The target, a DUF569 domain-containing protein from rosids, poses an awkward chemical problem. The site consists mostly of loops, where greasy leucine, proline and tryptophan side chains lie among arginines, hydroxyls and backbone polar groups. A binder has to cover the greasy parts without stranding polar atoms that would otherwise bond to water.

Target sequence: MDFFQKAKAVRLRSHHDKYLIADEDEESVTQERNGSAGAAKWTVEPVPGSSNLIRLKSAYGKYLTASSKPFLLGATGRKVLQTNPSRLDSSLAWEPIRDGALVKLKTRYGHFLRGNGGLPPWRNSVTHDIPHRSATQDWILWHVDVVDILTDQHQQPQPQPPSPLHHSDSLDFEPGSPSRSNRFFRQEVSS

The starting design, an 83-residue minibinder: SIVRDKMKLGKYNVILVAAKEPNGNILAEAIDDDGNVIAIIFDPKTLKIKALMSDYEGILSNEEIKELAEELAKKALEKIESQ

Folding the sequences together gives this model.
Amino acid sequence: MDFFQKAKAVRLRSHHDKYLIADEDEESVTQERNGSAGAAKWTVEPVPGSSNLIRLKSAYGKYLTASSKPFLLGATGRKVLQTNPSRLDSSLAWEPIRDGALVKLKTRYGHFLRGNGGLPPWRNSVTHDIPHRSATQDWILWHVDVVDILTDQHQQPQPQPPSPLHHSDSLDFEPGSPSRSNRFFRQEVSS
Amino acid sequence: SIVRDKMKLGKYNVILVAAKEPNGNILAEAIDDDGNVIAIIFDPKTLKIKALMSDYEGILSNEEIKELAEELAKKALEKIESQ
């Protein structure tokens, strides 16, 4: 949550230096190097009644979704999509978990948003997957670039974040305060 | 259809999942007891590996990963053909 408290919108950048992209088909989610497009911008919405869950809305008005559909044969995770369901459910809810200057995005089912590398069809794919004990553990780590904060279009003061944030502002990850919730991360990694 | 098998791949115990693609290639995925995955797409006529993704980087050398991928192609083809 810390990285998202001041954010109206963010870009999410994977271990591969690629941005999470809402594809123009209005269904797929991919990774691309060009983060300047509107498709890389995700509007942050708090989940009502929760202090630690968010939804991420694409430029097409659809939500980042932890789908139950297998990616390929399923050993490399499940599909992440953008969807606009008539009723918002837990498949749209993501828990940000800090890992130093980076974040993991956990589904309510214990999977993590994962930016895959390698060759096609894995290259540029985005899945949600169980935590791995392997060398690709960094593929579930994301840089958060805050891209829109409230500006004074109507001469309104910018809201202060009401967060119980210990230290960091999530702005471009400038780290005057690299301290994270170290206990929180350690529990997530070890499960 | 999708085939599944428990097998050895090199020294690893893996669960294989494999299927033919519409273009005639075979997609094969193997996951070991620690959650490490090696996955390939290969031409069953030549056993040429067209795509590879591996969690064994930093655990195995590139040559060992290649050998594991080649073994996976052979075993996946055998399983597909036995269906």

All the structures here are computed, and every outcome comes from assessing a modelled interface, with nothing measured. Each round makes changes to the template, meaning the best design so far, and is compared with it. Residues belong to the binder unless marked as the target's.

## Round 1: E29D+V37I

E29, on strand 3, lies against target L73 and A75 and hydrogen-bonds to their backbone. V37, on strand 4, grazes target A75 and T76. True or false: E29D+V37I would boost affinity.

Prediction: False; affinity goes down, and the template stays.

No reliable binding arrangement emerges. Aspartate may be too short to reach the target backbone, though V37I could also contribute.

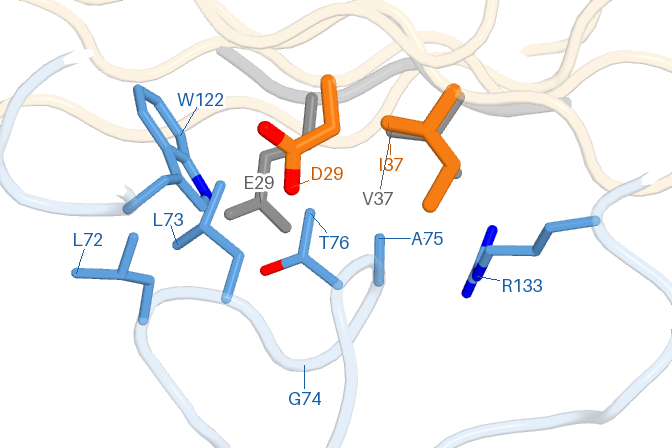
E29D+V37I near target L73, A75 and T76, with old side chains gray, new ones orange and target residues blue. In every panel, a dashed line is a polar contact in that particular model; the discussion ignores those that don't recur across predictions.

## Round 2: I41V+S82A

I41, on strand 4, rests against target P121 and W122, while S82, in the helix, has no lasting target contact. Does I41V+S82A reduce affinity?

Prediction: No, affinity seems to increase greatly. This becomes the template.

V41 keeps both partners, and A82 still makes no steady contact. The binder shifts, and A51 now meets target W122. The smaller valine might allow better seating, but the two changes cannot be separated.

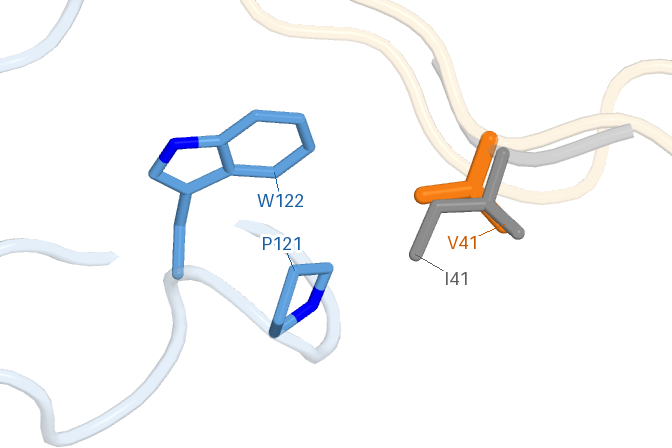
I41V beside target P121 and W122.

## Round 3: A19I+E29D+A51G+L52A

A19, on strand 2, touches target L73, and E29 now bonds to the backbone of target L73, G74 and A75. On strand 5, A51 leans on target W122 and L52 brushes it. Do these changes make the binder stickier?

Prediction: No, much less sticky. The template stays.

The binder shifts, with I19 still on target L73 and G51 and A52 only skimming the target. D29 touches its loop but loses all the backbone bonds, a likely cost among several changes.

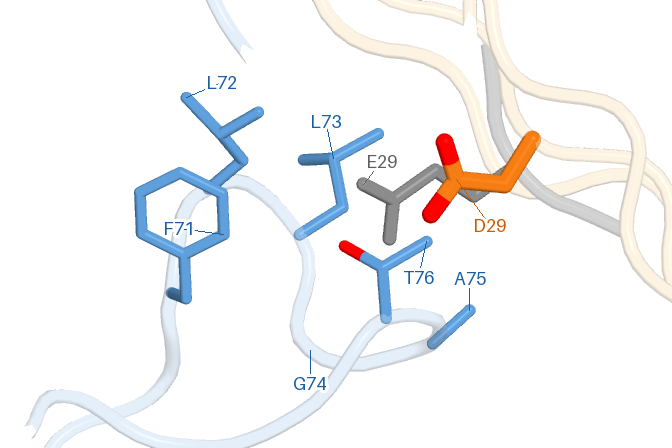
E29D beside the target loop from F71 to T76.

## Round 4: V17I+I49N+A51S+M53Y

V17, on strand 2, contacts target L73. On strand 5, I49 has no regular partner, A51 meets target W122, and M53 lies against target T76, W122 and W139. Weaker or stronger with these changes?

Prediction: Stronger. All four pass into the template.

I17 keeps target L73, and N49 remains uninvolved. S51 hydrogen-bonds to the backbone of target P120, while Y53 covers target T76 and W122 and bonds to target R114. V37 gains target T76, although V41 loses target P121 and E57 loses target A135. The two new hydroxyls plausibly help by satisfying polar groups beside a greasy patch, but neither is tested alone.

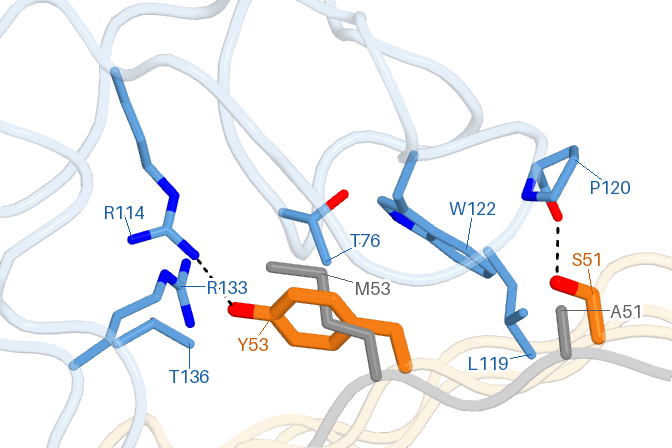
M53Y+A51S among target T76, R114, P120 and W122.

## Round 5: S51R

S51 holds a hydrogen bond to the backbone of target P120. How is binding affected by S51R?

Prediction: Very negatively. The template stays.

R51 presses against the proline without making that bond. A long, charged side chain probably fits poorly where serine's short hydroxyl reaches the backbone.

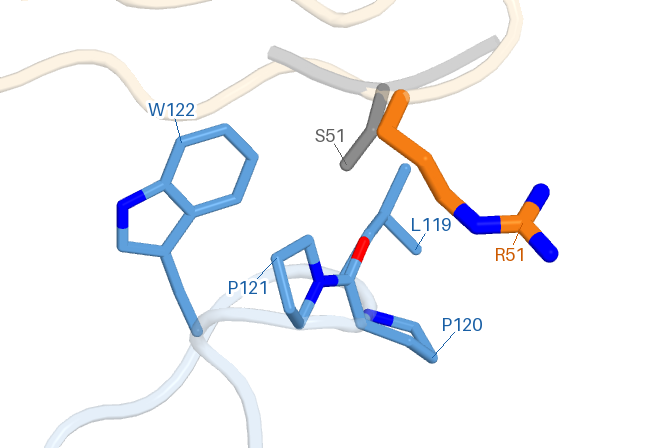
S51R near target L119, P120, P121 and W122.

## Round 6: E29G

E29 bonds to the backbone of target L73, G74 and A75. Quick question: does E29G make the binder bind better?

Prediction: No, it binds far worse, so the template is kept.

G29 has no lasting target contact. This lone change suggests that glutamate is an anchor, its carboxylate accepting hydrogen bonds from the loop's backbone NH groups.

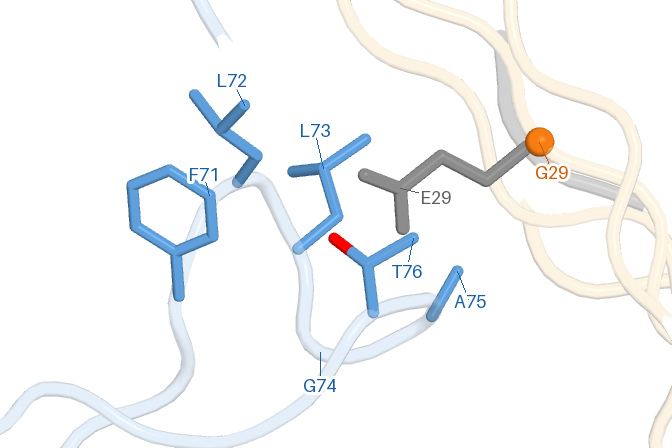
E29G next to target L73, G74 and A75.

## Round 7: E29W

Besides its backbone bonds, E29 lies against target L73 and A75, both nonpolar. True or false: E29W would boost affinity.

Prediction: False; affinity drops sharply. The template stays.

The complex cannot be modelled with confidence. Greasy bulk apparently cannot replace a carboxylate held at the proper distance.

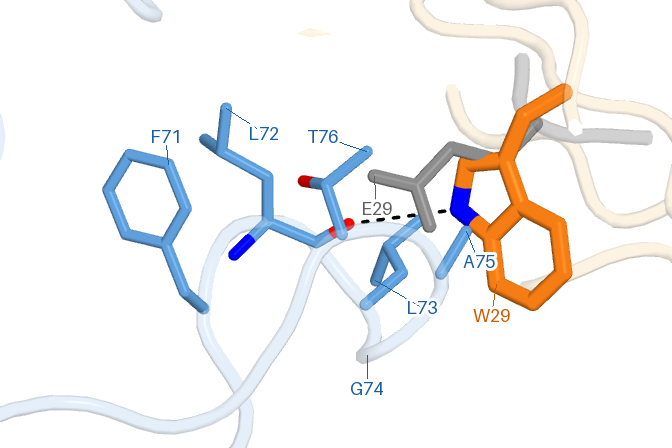
E29W at the target loop containing L73, G74 and A75.

## Round 8: E29F+S51A+L52F+D55Y

E29 and S51 bond to the target backbone, and L52 grazes target L119 and W122. D55, in a loop, forms a salt bridge with target R133 and a backbone hydrogen bond to target S134. Do these changes reduce affinity?

Prediction: Yes, affinity seems to decrease greatly. The template stays.

Again, no dependable arrangement appears. Losing E29 might suffice, but the serine hydroxyl and aspartate charge go too.

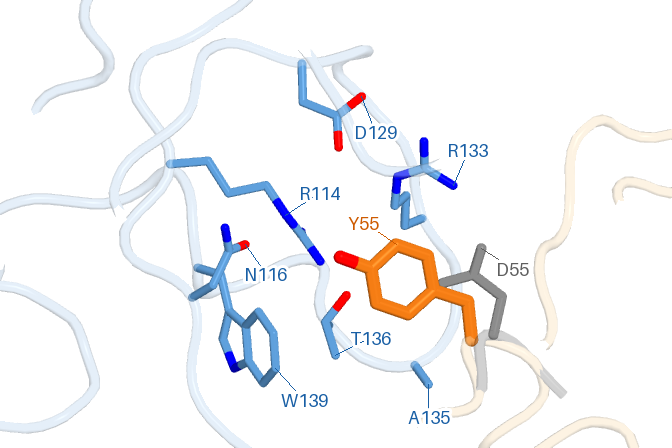
D55Y near target R114, R133 and T136, with the variant laid onto the template's pose.

## Round 9: L27D+I40L

L27, on strand 3, nestles against target L72, L73 and W122. I40, on strand 4, only brushes target W122. Does L27D+I40L make the binder stickier?

Prediction: No, less sticky. The template stays.

D27 retains only target L73, which I2 and A19 both lose, while L40 remains marginal. Putting a charge among three greasy side chains is the likelier culprit.

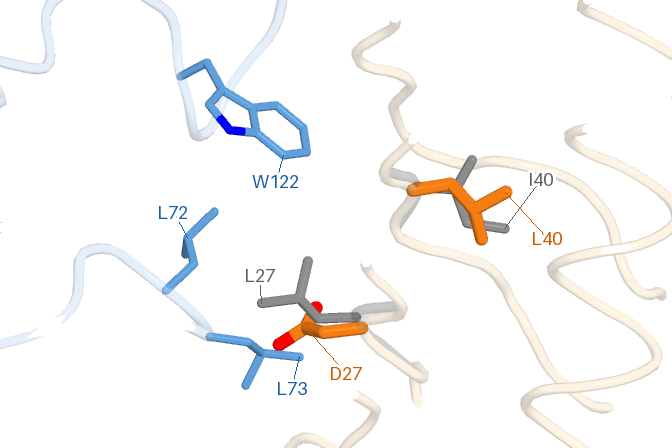
L27D+I40L near target L72, L73 and W122.

## Round 10: I17Y+S51P

I17 sits on target L73, and S51 bonds to the backbone of target P120. Weaker or stronger with I17Y+S51P?

Prediction: Much weaker. Neither change is kept.

Y17 touches target L73 and A75, P51 just skims target L119, and L52 gains target P121. However, the serine's bond disappears, L27 loses target W122, and E29 loses its bond to target G74. Proline may distort the strand, or tyrosine may crowd the target loop.

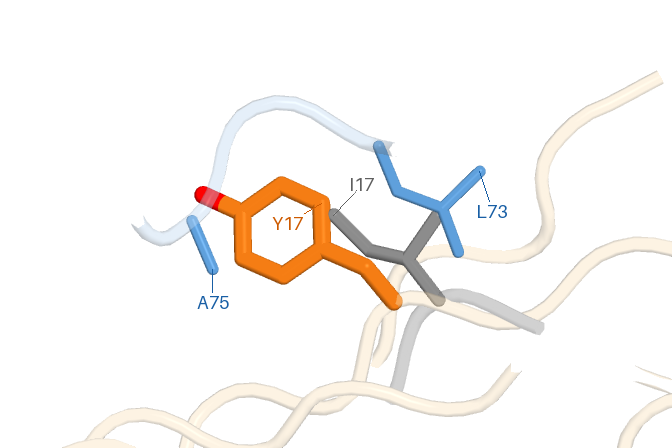
I17Y beside target L73 and A75.

## Round 11: A18E+I40M+Y53E+E57D

Y53 covers target T76 and W122 and bonds to target R114. The others make glancing contacts: A18 with target L73, I40 with target W122, and E57, in a loop, with target S134 and A135. How is binding affected by these changes?

Prediction: Very negatively. The template stays.

E53 forms a salt bridge with target R114 and touches target W122 and W139. D57 makes a backbone bond to target S134, V41 regains target P121, and E18 and M40 stay peripheral. Yet target T76 loses both position 53 and V37, and I2 leaves target L73. The new charge pair may not repay the missing aromatic ring, though any of the changes could contribute.

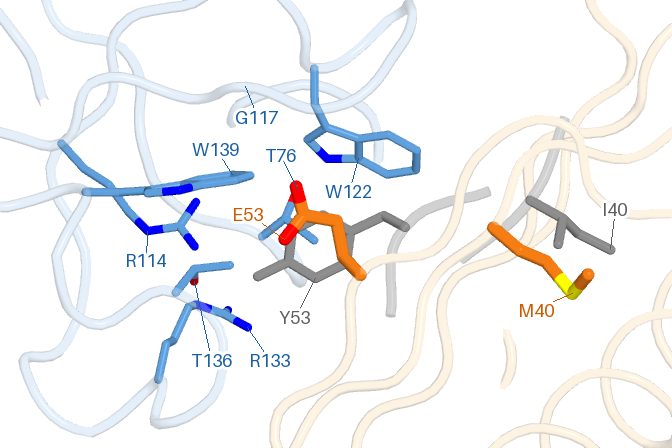
Y53E+I40M near target T76, R114, W122 and W139.

## Round 12: N36D

N36, on strand 4, makes only faint contact with target S134 in the template. Quick question: does N36D make the binder bind better?

Prediction: Yes, binding goes up. This becomes the template.

D36 settles against target S134, hydrogen-bonding to both its side chain and backbone, and D55 gains a backbone-to-backbone bond with target A135. Aspartate is about asparagine's size but has two accepting oxygens, which probably suits the serine's hydroxyl and NH.

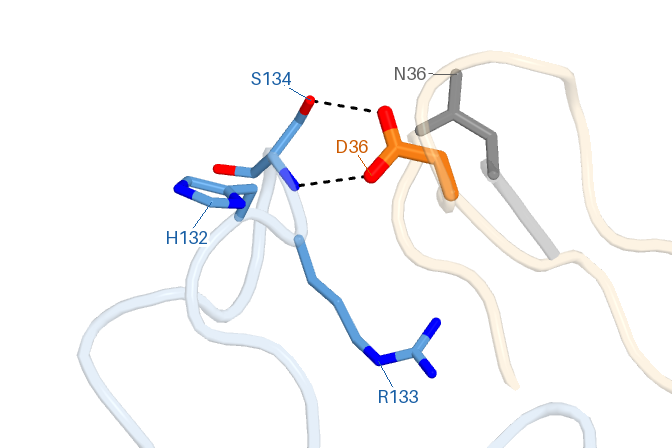
N36D beside target H132, R133 and S134.

## Round 13: A19P+V37I

A19 touches target L73, and V37 rests on target A75 and T76. True or false: A19P+V37I would boost affinity.

Prediction: False; affinity falls steeply. The template stays.

I37 adds target R133 to its partners, but P19 loses steady contact and E29 loses its bond to target G74. Proline, lacking a backbone NH, may disrupt strand 2. V37I was also in round 1's weaker design, so it remains suspect.

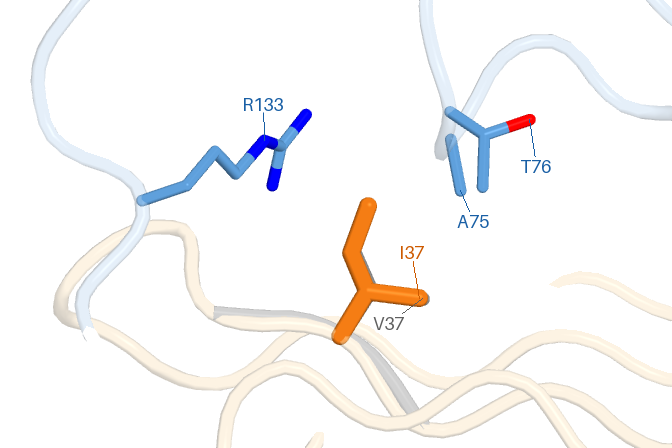
V37I near target A75, T76 and R133.

## Round 14: I17L+A19D

I17 and A19 both lie against target L73. Does I17L+A19D reduce affinity?

Prediction: No, affinity seems steady. The template is retained.

L17 and D19 both keep that contact. Leucine is a mild substitution, but the contacts do not explain why a charge is tolerated beside the greasy target L73.

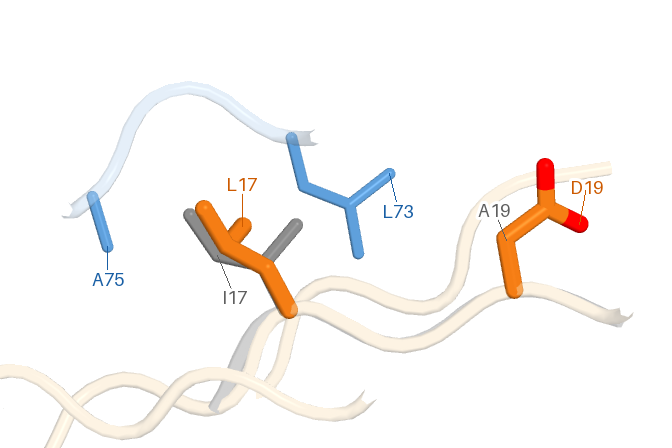
I17L+A19D beside target L73 and A75.

## Round 15: A19L+D36S+Y53A+E57M

A19 touches target L73, D36 bonds to target S134, and E57 grazes target A135. Y53 lies against target T76, W122 and W139 and bonds to target R114. Do these changes make the binder stickier?

Prediction: No, far less sticky. The template stays.

No trustworthy placement results. Removing both the tyrosine ring and D36's carboxylate probably matters, though the blame cannot be divided.

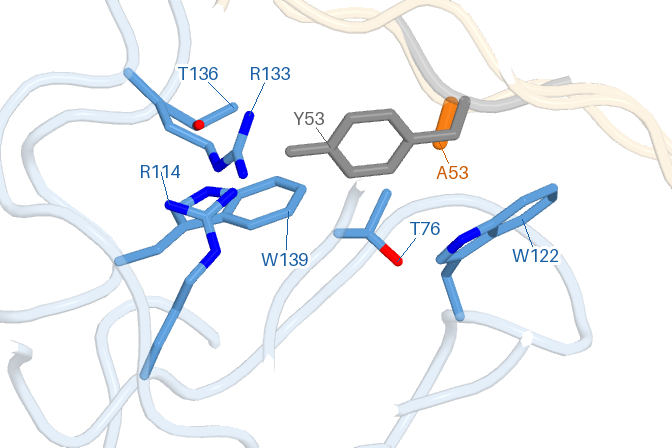
Y53A among target T76, R114, W122 and W139.

## What this target wants

The best design comes from round 12. It carries V17I+N36D+I41V+I49N+A51S+M53Y+S82A and is predicted to bind far better than the start, with a confidently modelled interface.

Final sequence: SIVRDKMKLGKYNVILIAAKEPNGNILAEAIDDDGDVIAIVFDPKTLKNKSLYSDYEGILSNEEIKELAEELAKKALEKIEAQ

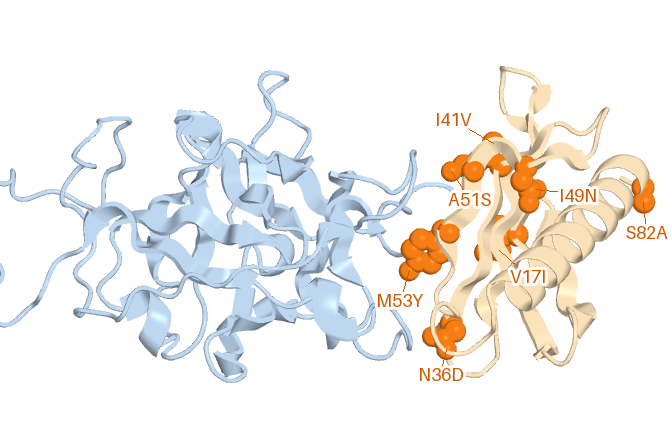
The final complex, with the target pale blue, the binder pale orange and side chains that differ from the start as orange spheres.

The predictions favor greasy packing combined with well-placed hydrogen bonds. I2, I17, A19 and L27 gather around target L73, while L27, A39 and Y53 cover target W122 and V37 meets target A75 and T76. Position 27 appears to need a hydrophobic side chain, and 53 suits tyrosine, which both packs and bonds to target R114.

The clearest polar preferences, each backed by single changes, are glutamate at 29 for the backbone of target L73 to A75, a small serine at 51 for the backbone of target P120, and aspartate at 36 for target S134. D55 adds a salt bridge to target R133 and hydrogen bonds to target A135 and T136.

The predictions argue against replacing E29 or putting arginine at 51. More tentatively, since these changes came in groups, they disfavor a charge at 27, losing the ring at 53, isoleucine at 37 and proline in the contacting strands.